# Substitutions in a minibinder against UPF0225 protein ETA_15740

The target is UPF0225 protein ETA_15740 from Erwinia tasmaniensis.

Target sequence: MSENCPCGSELQYSVCCGPYLRGGAYPDTPEALMRSRYCAYAQQNLPYLIASWHPSCNAQNFAASLEESFSNTRWHGLRVISTEVLSDQDTGYVTFFARFSENKQQSFLHERSRFLREEQRWYYIDGTFPPTGRNDRCPCGSGKKYKKCCGQH

Starting binder sequence: MKLKEMLALLPPDLREAIEEVVRIGVERVGRSEKYIYLIKTKDGLYYYVEYRDDRADVFRLSSSYALMILYFAGFERLPADSGADYAYLSSR

Here is the predicted structure of the unmutated complex.
């Protein structure tokens, strides 16, 4: 039985993120990489997360701490809000909204993630947190104002 | 002094739940400074806070993201029986 990809693309996992997590291919866009990293978090796939971080981040050095955090977190959905690749074709950004729960409390992550391409592979670097005004549309995609949706708490 | 000012701006429920606050950065933005804090609560939740111009913007984090931020800011997870969760690494 085929299953939809956890990344929220509405594609089957086997033709969306599956090839990347199995190691048969590399994502060719920042968005594809970001979606595959979301799936890796949802599946607690530490090797994939470490391998897809830019080498300058030295993510292997905090791998044990990252692995310890997995057991308390469950991911409930991803929405890609926007993507951007700069004119140099080697720097990209993905802004996304992801829901999670930790210690039985619901929350969300709203991030503008930065990616670099080196030797024809995209790598994750870091991110920033986009501000959301009270009267802005909620980044969750509900269509409601932020103050009446995710901004309540 | 900036910490006390920042804490006064937090939602009361968050302020009362704080277990640990770490200042992880200071950035100049024009003529002002933005102070960046990470907050861990007593029940193990993490928040990222930007304090600038008498405003505190609070962002939720997953624990895995918070640990990544602490590591890249120069902190290291200490063993569970060390009496502290993290220590600043000065060798960077």
């Amino acid at each position: 039985m085929s299953e939809n990809c956890p990344c929220g693309s509405e594609l089957q996992y086997s033709v969306c993120c599956g090839p990347y997590l199995r190691g048969g291919a590399y994502p060719d866009t920042p968005e594809a990489l970001m979606r595959s990293r979301y799936c890796a978090y949802a599946q607690q796939n530490l090797p994939y997360l470490i391998a897809s971080w830019h080498p300058s981040c030295n993510a292997q050095n905090f791998a044990a701490s990252l692995e310890e955090s997995f057991s308390n977190t469950r991911w409930h959905g991803l929405r890609v809000i926007s993507t951007e690749v700069l004119s140099d074709q080697d720097t990209g950004y993905v802004t996304f909204f992801a829901r999670f729960s930790e210690n039985k409390q619901q929350s969300f992550l709203h991030e503008r993630s930065r990616f670099l391409r080196e030797e024809q592979r995209w790598y994750y670097i870091d991110g920033t947190f986009p501000p959301t005004g009270r009267n802005d549309r909620c980044p969750c995609g509900s269509g409601k104002k932020y103050k009446k949706c995710c901004g309540q708490h | 002094m900036k910490l006390k000012e920042m804490l006064a701006l937090l939602p009361p429920d968050l302020r009362e739940a704080i277990e640990e606050v770490v200042r992880i950065g200071v950035e100049r933005v024009g003529r002002s400074e933005k102070y960046i804090y990470l907050i861990k609560t007593k029940d193990g939740l993490y928040y990222y806070v930007e304090y600038r111009d008498d405003r505190a913007d609070v962002f939720r984090l997953s624990s895995s993201y918070a640990l990544m931020i602490l590591y890249f800011a120069g902190f290291e997870r200490l063993p569970a029986d060390s009496g502290a969760d993290y220590a600043y690494l000065s060798s960077r």

Every structure here is predicted, and every ranking is computed from those models rather than measured.

## Design 1: D43Y

D43Y ranks far lower than the starting sequence, which remains the parent. D43 sits in a binder loop and only grazes target N103 and Q105. With tyrosine there, the binder can no longer be placed reliably on the target. The ring may be too bulky, or the loop may need aspartate for its shape, but such light contacts do not explain so large a drop.

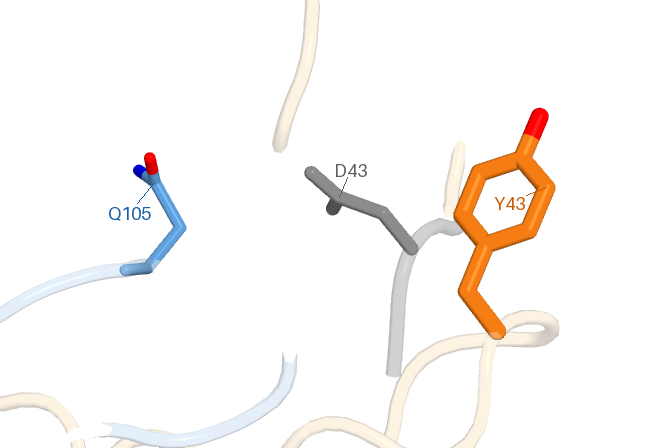
D43Y near target Q105, with the old side chain in gray, the new one in orange and target residues in blue. These views use one predicted model apiece and draw its polar contacts as dashes; a bond that most other predictions lack is treated as absent in the text.

## Design 2: S62P/M68A

S62P/M68A ranks higher and becomes the parent sequence. In the binder loop before helix 3, proline rests against target W75 and F100, as serine did. Within the helix, M68 lay against target W53 and F62, whereas alanine just brushes W53. Binder R60 gains contact with target F100, while several contacts disappear, including the salt bridge from binder R77 to target E68.

Proline plausibly suits the aromatic patch and stiffens the loop, but neither substitution can be credited alone.

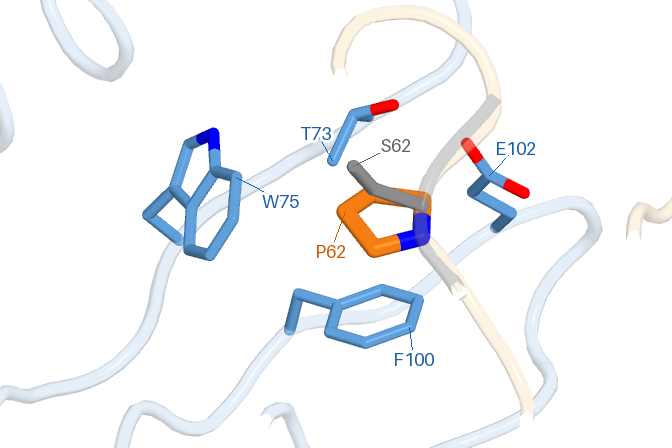
S62P with target T73, W75, F100 and E102.

## Design 3: P62I/S64L

With P62I/S64L, the design ranks far lower than the parent sequence. Binder P62 sat against target W75 and F100, and S64 in helix 3 lightly touched target Y41, L66 and S69. The new pose is too uncertain to interpret. Losing proline's rigidity or crowding the start of the helix could each be responsible.

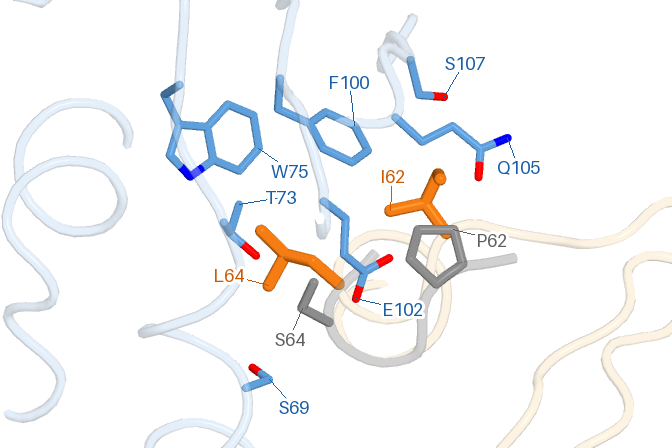
P62I/S64L, with the old binder laid onto the new pose, near target S69, W75, F100 and E102.

## Design 4: L61I

L61I ranks about level with the parent sequence and is not kept. Leucine and isoleucine at this binder loop position both lean on target F129. The two are equal in size and similarly hydrophobic, so moving the branch point seems to matter little here.

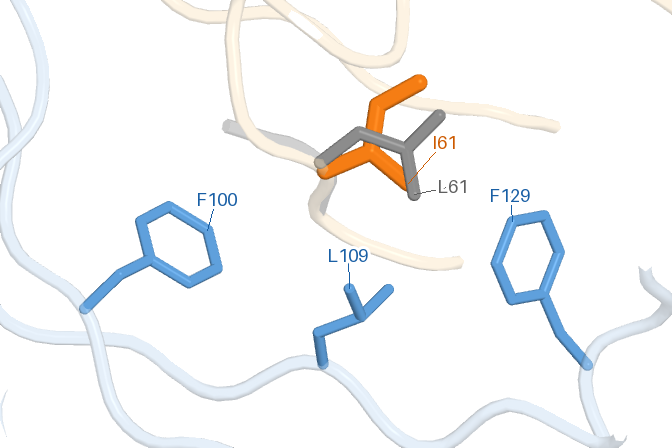
L61I beside target F100, L109 and F129.

## Design 5: S63Y

S63Y ranks higher and is carried forward. At the start of binder helix 3, serine made both a side-chain and a backbone hydrogen bond to target E102. Tyrosine keeps the backbone bond and trades the other for packing against target S69 and N72. That reach onto a target helix is a likely source of the gain in this background. Target F62 also picks up binder L67 and loses binder F72.

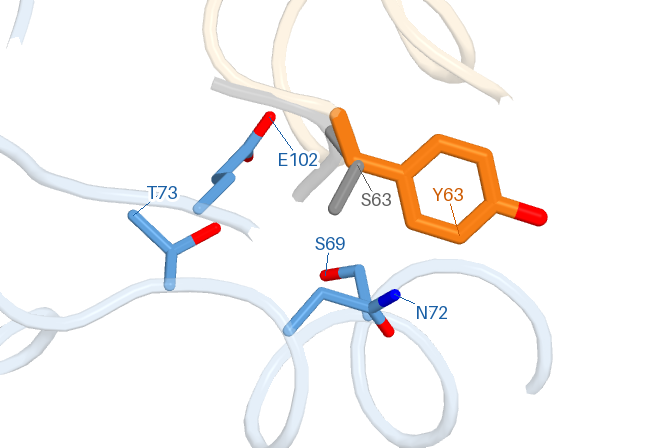
S63Y among target S69, N72, T73 and E102.

## Design 6: L45Q/D57F

The L45Q/D57F design ranks lower than the parent sequence. On binder strand 3, glutamine turns a glancing contact into a hydrogen bond with target Q105. On strand 4, D57 scarcely reached target P131, while phenylalanine covers target F129, P130 and P131.

Although contacts are added, binder F59 loses target P131 and binder F72 loses target W53. The new interactions may displace more useful ones, though the two substitutions cannot be separated.

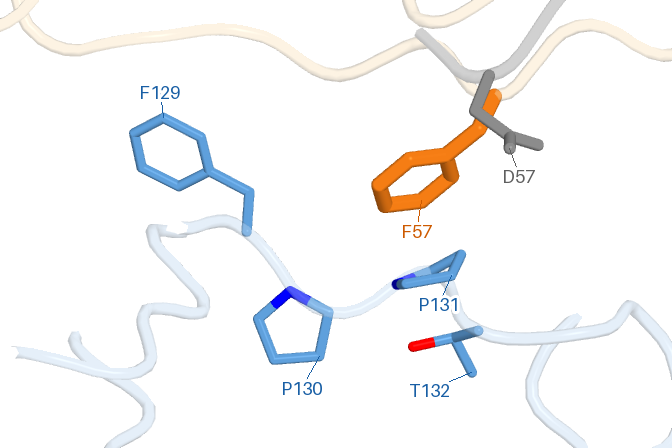
D57F alongside target F129, P130, P131 and T132.

## Design 7: Y63M/S64I

Y63M/S64I ranks slightly lower, so the parent sequence stands. Methionine preserves tyrosine's contacts with target S69, N72 and E102. Next door in helix 3, isoleucine presses against target Y41, L66 and F70, where serine made only faint contact. Binder F59, R60 and L67 each lose a packing partner, however, which suggests that the pair shifts the interface enough to offset its added hydrophobic contact.

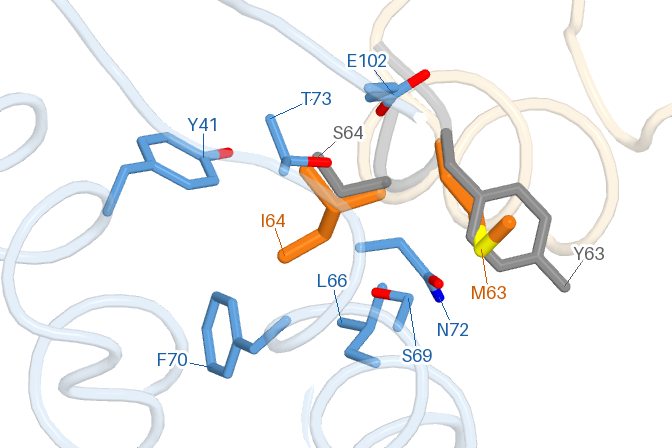
Y63M/S64I with target Y41, L66, S69, F70, N72 and E102.

## Design 8: Y63R/A68L

Y63R/A68L leaves the ranking essentially unchanged and is not adopted. Arginine forms a salt bridge with target E68 while retaining target N72 and the backbone bond to target E102. Leucine reaches target W53 and F62, where the parent's alanine meets only F62. Further along the helix, binder Y71 stops packing against target N61 and binder F72 leaves target W53, so gains and losses may cancel.

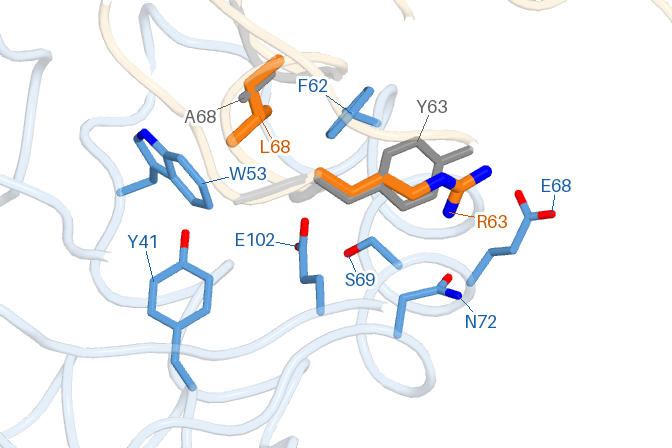
Y63R/A68L near target W53, F62, E68, N72 and E102.

## Design 9: A68F

A68F ranks lower than the parent sequence. The ring adds target W53 to alanine's contact with target F62, but binder F72 loses W53 and binder I69 loses target F129. An aromatic residue is a reasonable chemical match for this patch, so the trouble is probably shape: a large, rigid group in the middle of helix 3 may keep its neighbors from settling.

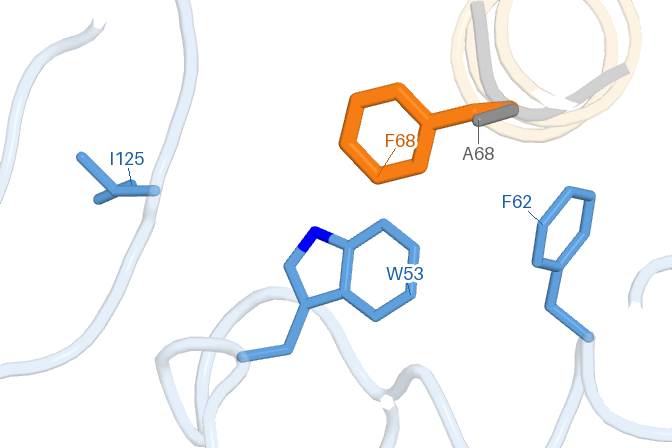
A68F facing target W53, F62 and I125.

## Design 10: Y63N

The design carrying Y63N ranks far lower. Asparagine keeps the backbone bond to target E102 and lies against that residue, giving up tyrosine's packing with target S69 and N72. Binder I69 and F72 also come away from target F129 and W53, respectively. The amide gains no side-chain hydrogen bond, so it may be a poorly satisfied polar group, though the contacts do not fully explain the size of the fall.

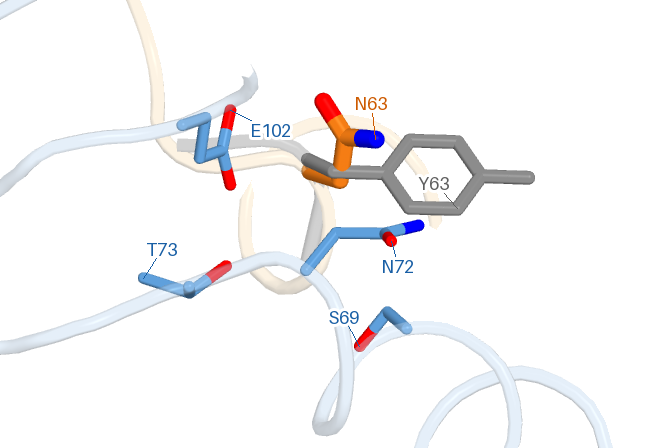
Y63N with target S69, N72, T73 and E102.

## Design 11: F72R

F72R ranks lower, and the parent sequence is retained. In helix 3, phenylalanine rested on target W53 and C57. Arginine lies along target C57 and F62 and hydrogen-bonds to the backbone of target I125. Meanwhile, binder L67 loses target F62 and binder I69 loses target F129. In this background, the new polar contact apparently does not repay the lost packing.

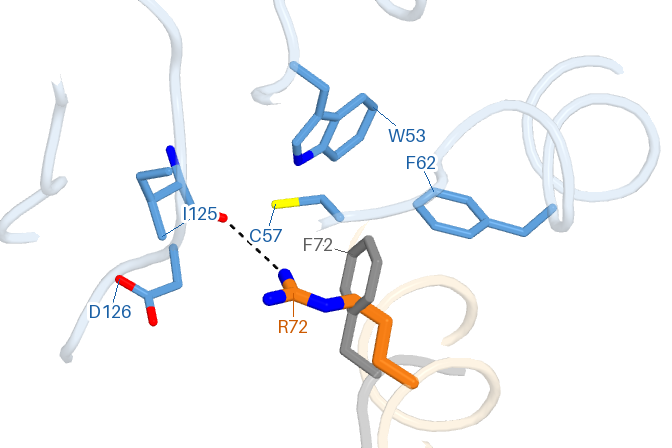
F72R among target W53, C57, F62, I125 and D126.

## Design 12: F59L/P62Y

F59L/P62Y ranks far lower than the parent sequence. Binder F59 on strand 4 spanned target F129, P130 and P131, while binder P62 nestled against target W75, F100 and L109. No dependable pose emerges once both are replaced. Leucine may cover too little of the first patch, or tyrosine may overfill the second.

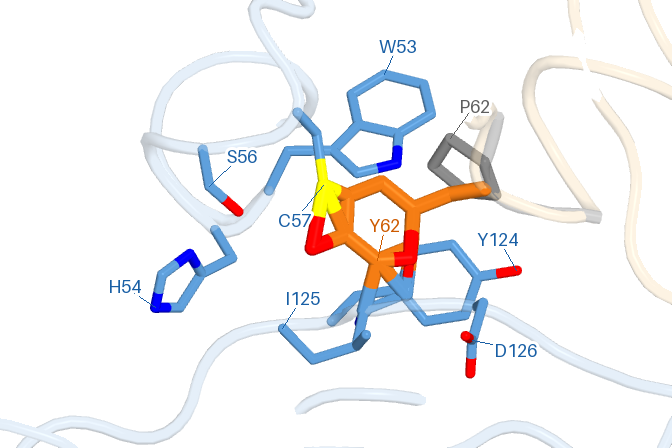
P62Y, with the old binder laid onto the new pose, and target residues including W53, C57, Y124 and D126.

## Design 13: L61I/F72R

Together, L61I/F72R rank slightly higher, and both enter the parent sequence. Isoleucine maintains the loop's contact with target F129. Arginine exchanges phenylalanine's packing against target W53 and C57 for a hydrogen bond to the backbone of target I125, and binder L67 again loses target F62.

Separately, L61I is neutral and F72R ranks lower, so the effects are not additive. Isoleucine may subtly adjust how the helix sits, but the contacts offer no clear mechanism.

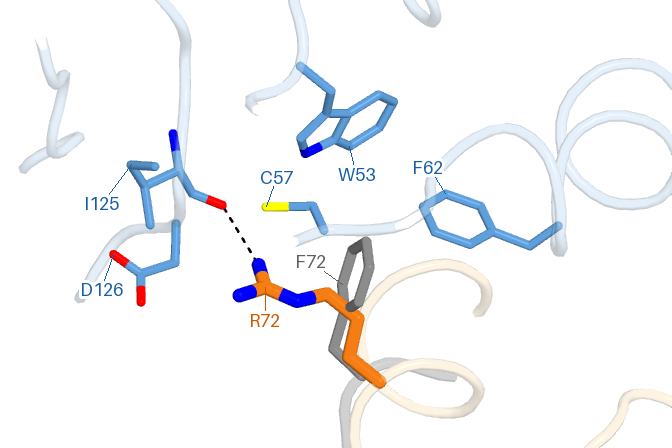
F72R in the L61I/F72R design, with target W53, C57, F62, I125 and D126.

## Design 14: L67I

L67I ranks slightly higher and is kept. Leucine at this helix 3 position touched target S65, and isoleucine reaches target F62 as well, restoring a contact lost in the previous design. Its branch close to the backbone may present a methyl group better to that ring. The modest gain comes despite binder Y71 losing its hydrogen bond to target N61.

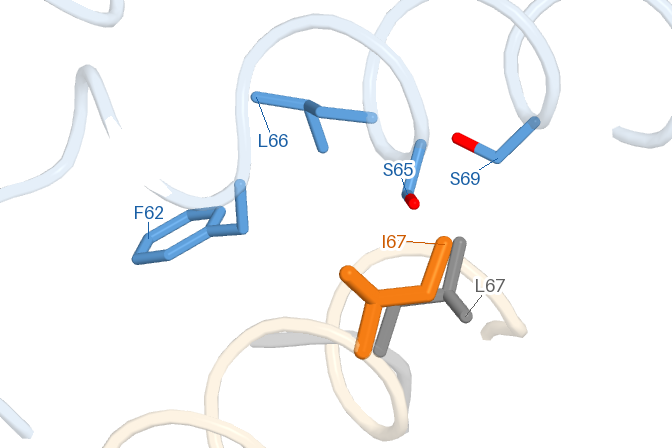
L67I beside target F62, S65, L66 and S69.

## Design 15: Y63S

Y63S ranks about the same, so tyrosine stays in the parent sequence. Serine gives up the ring's packing but hydrogen-bonds to target N72 and E102, keeping the backbone bond too. Binder Y71 also regains its bond to target N61.

Tyrosine's earlier advantage therefore depends on the surrounding sequence. Unlike asparagine, serine finds partners for its polar side chain, which may be why it holds its own here.

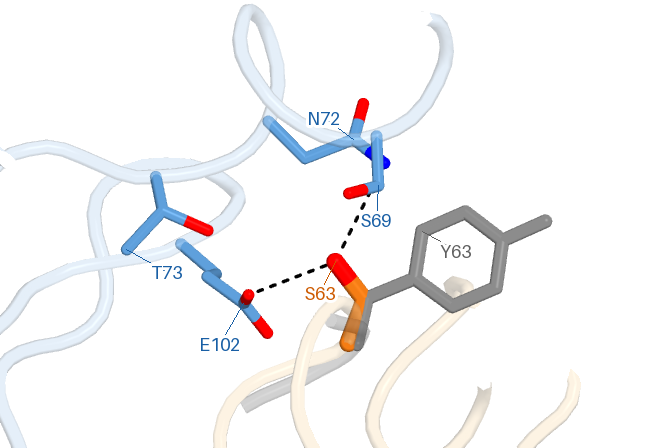
Y63S near target S69, N72, T73 and E102.

## Design 16: R72K

R72K makes no real difference to the ranking and is not carried forward. Arginine touched target C57 and bonded to the backbone of target I125. Lysine instead forms a salt bridge with target D126, which also brings it close to the positive charge of target R114. Repulsion and the lost hydrogen bond may offset the new attraction.

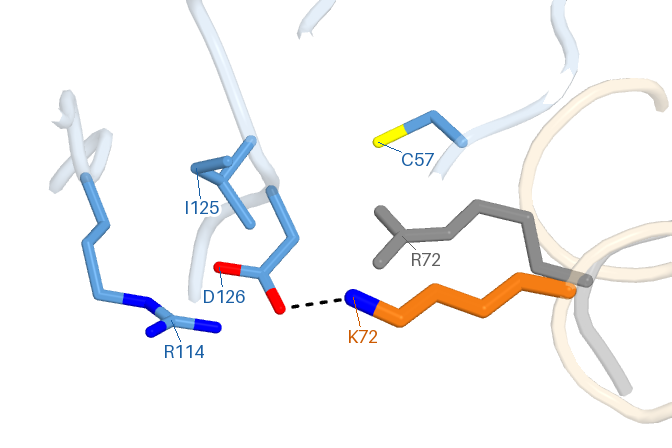
R72K with target C57, R114, I125 and D126.

## Design 17: I61W/A68M

With I61W/A68M, the design ranks far lower than the parent sequence. Binder I61 lay against target F129, and binder A68 against target W53 and F62. Enlarging both leaves the binder without a trustworthy placement. Methionine at 68 is accommodated in the starting binder, which casts suspicion on tryptophan, but the background has changed and neither is tested alone.

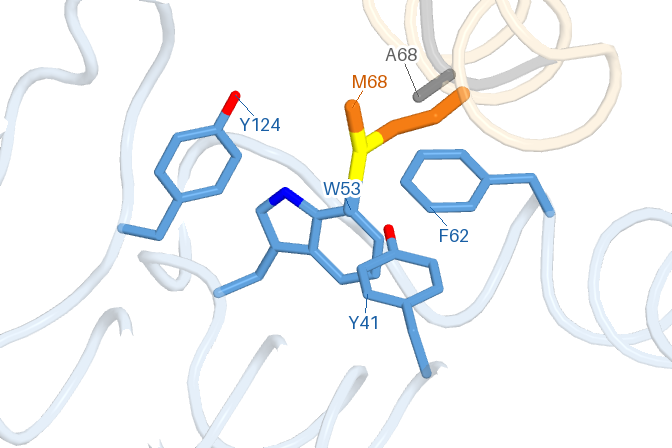
A68M among target Y41, W53, F62 and Y124.

## Design 18: R72V

R72V ranks on a par with the parent sequence, which keeps arginine. Valine cannot make the side-chain hydrogen bond to target I125, and it sits against target F62 instead of C57. That a small hydrophobic residue does about as well suggests that neither this bond nor a positive charge is essential.

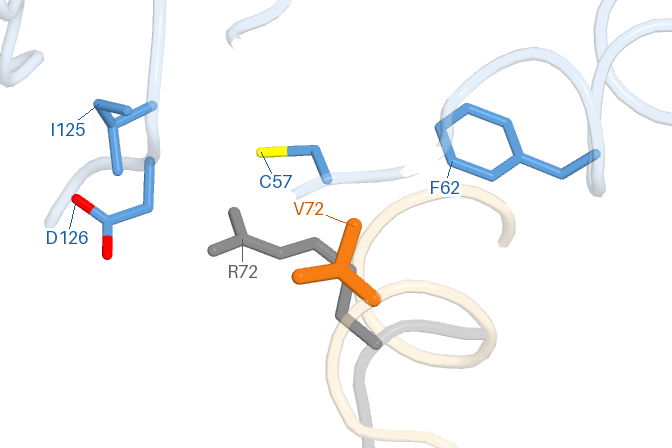
R72V beside target C57, F62, I125 and D126.

## Design 19: I67V

I67V ranks neither appreciably higher nor lower, leaving the parent sequence unchanged. Valine retains contact with target F62 and S65, so the branch it shares with isoleucine seems sufficient. Elsewhere, binder S64 meets target Y41 and binder Y71 bonds to target N61, while binder F59 loses target P131.

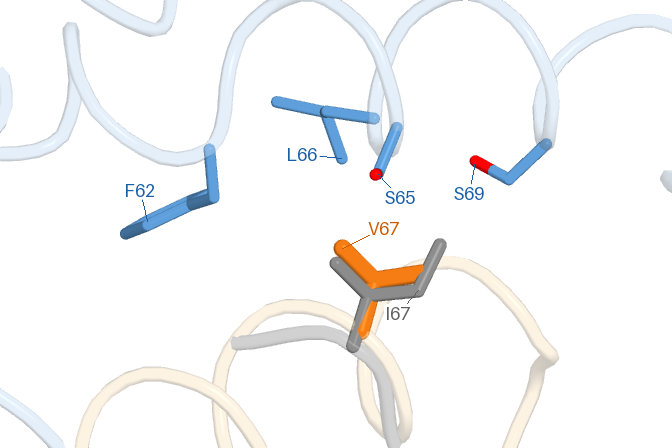
I67V with target F62, S65, L66 and S69.

## The best design and what this target wants

The best design overall is design 14, which carries L61I/S62P/S63Y/L67I/M68A/F72R. It ranks far higher than the start, and its interface is predicted with confidence.

Final binder sequence: MKLKEMLALLPPDLREAIEEVVRIGVERVGRSEKYIYLIKTKDGLYYYVEYRDDRADVFRIPYSYAIAILYRAGFERLPADSGADYAYLSSR

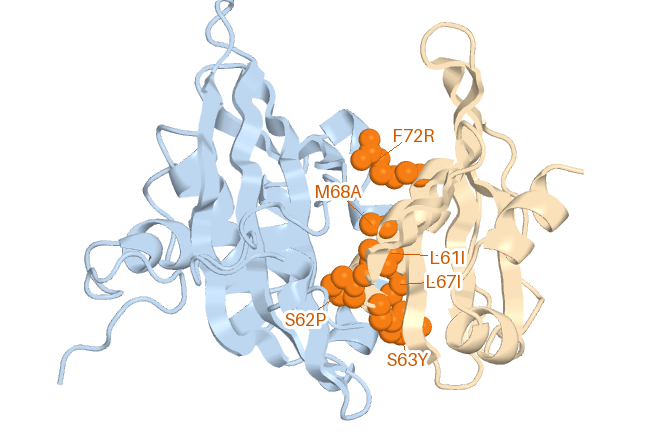
The whole final complex, with the target in pale blue, the binder in pale orange and side chains that differ from the start as orange spheres.

The predictions favor a largely hydrophobic interface built from the binder's strands, helix 3 and the loop leading into it. Binder Y48, F59 and a leucine or isoleucine at 61 gather around target F129, while a compact proline at 62 meets target W75, F100 and L109.

Along helix 3, binder position 63 holds a backbone bond to target E102 and favors tyrosine, with serine comparable in the final background. Binder Y65 hydrogen-bonds to target E111, and binder Y71 rests on target N61 and F62, although neither is varied. Isoleucine or valine suits binder position 67, and alanine at 68 fits beside target W53 and F62. With I61 in place, binder position 72 accepts arginine, lysine or valine.

The models disfavor tyrosine at binder position 43, asparagine at 63 and phenylalanine at 68. Bulkier residues at 61 or 62 also look risky, though that evidence comes only from paired substitutions. Larger side chains often add contacts here without ranking higher, so the predictions favor residues that fit while preserving their neighbors' packing.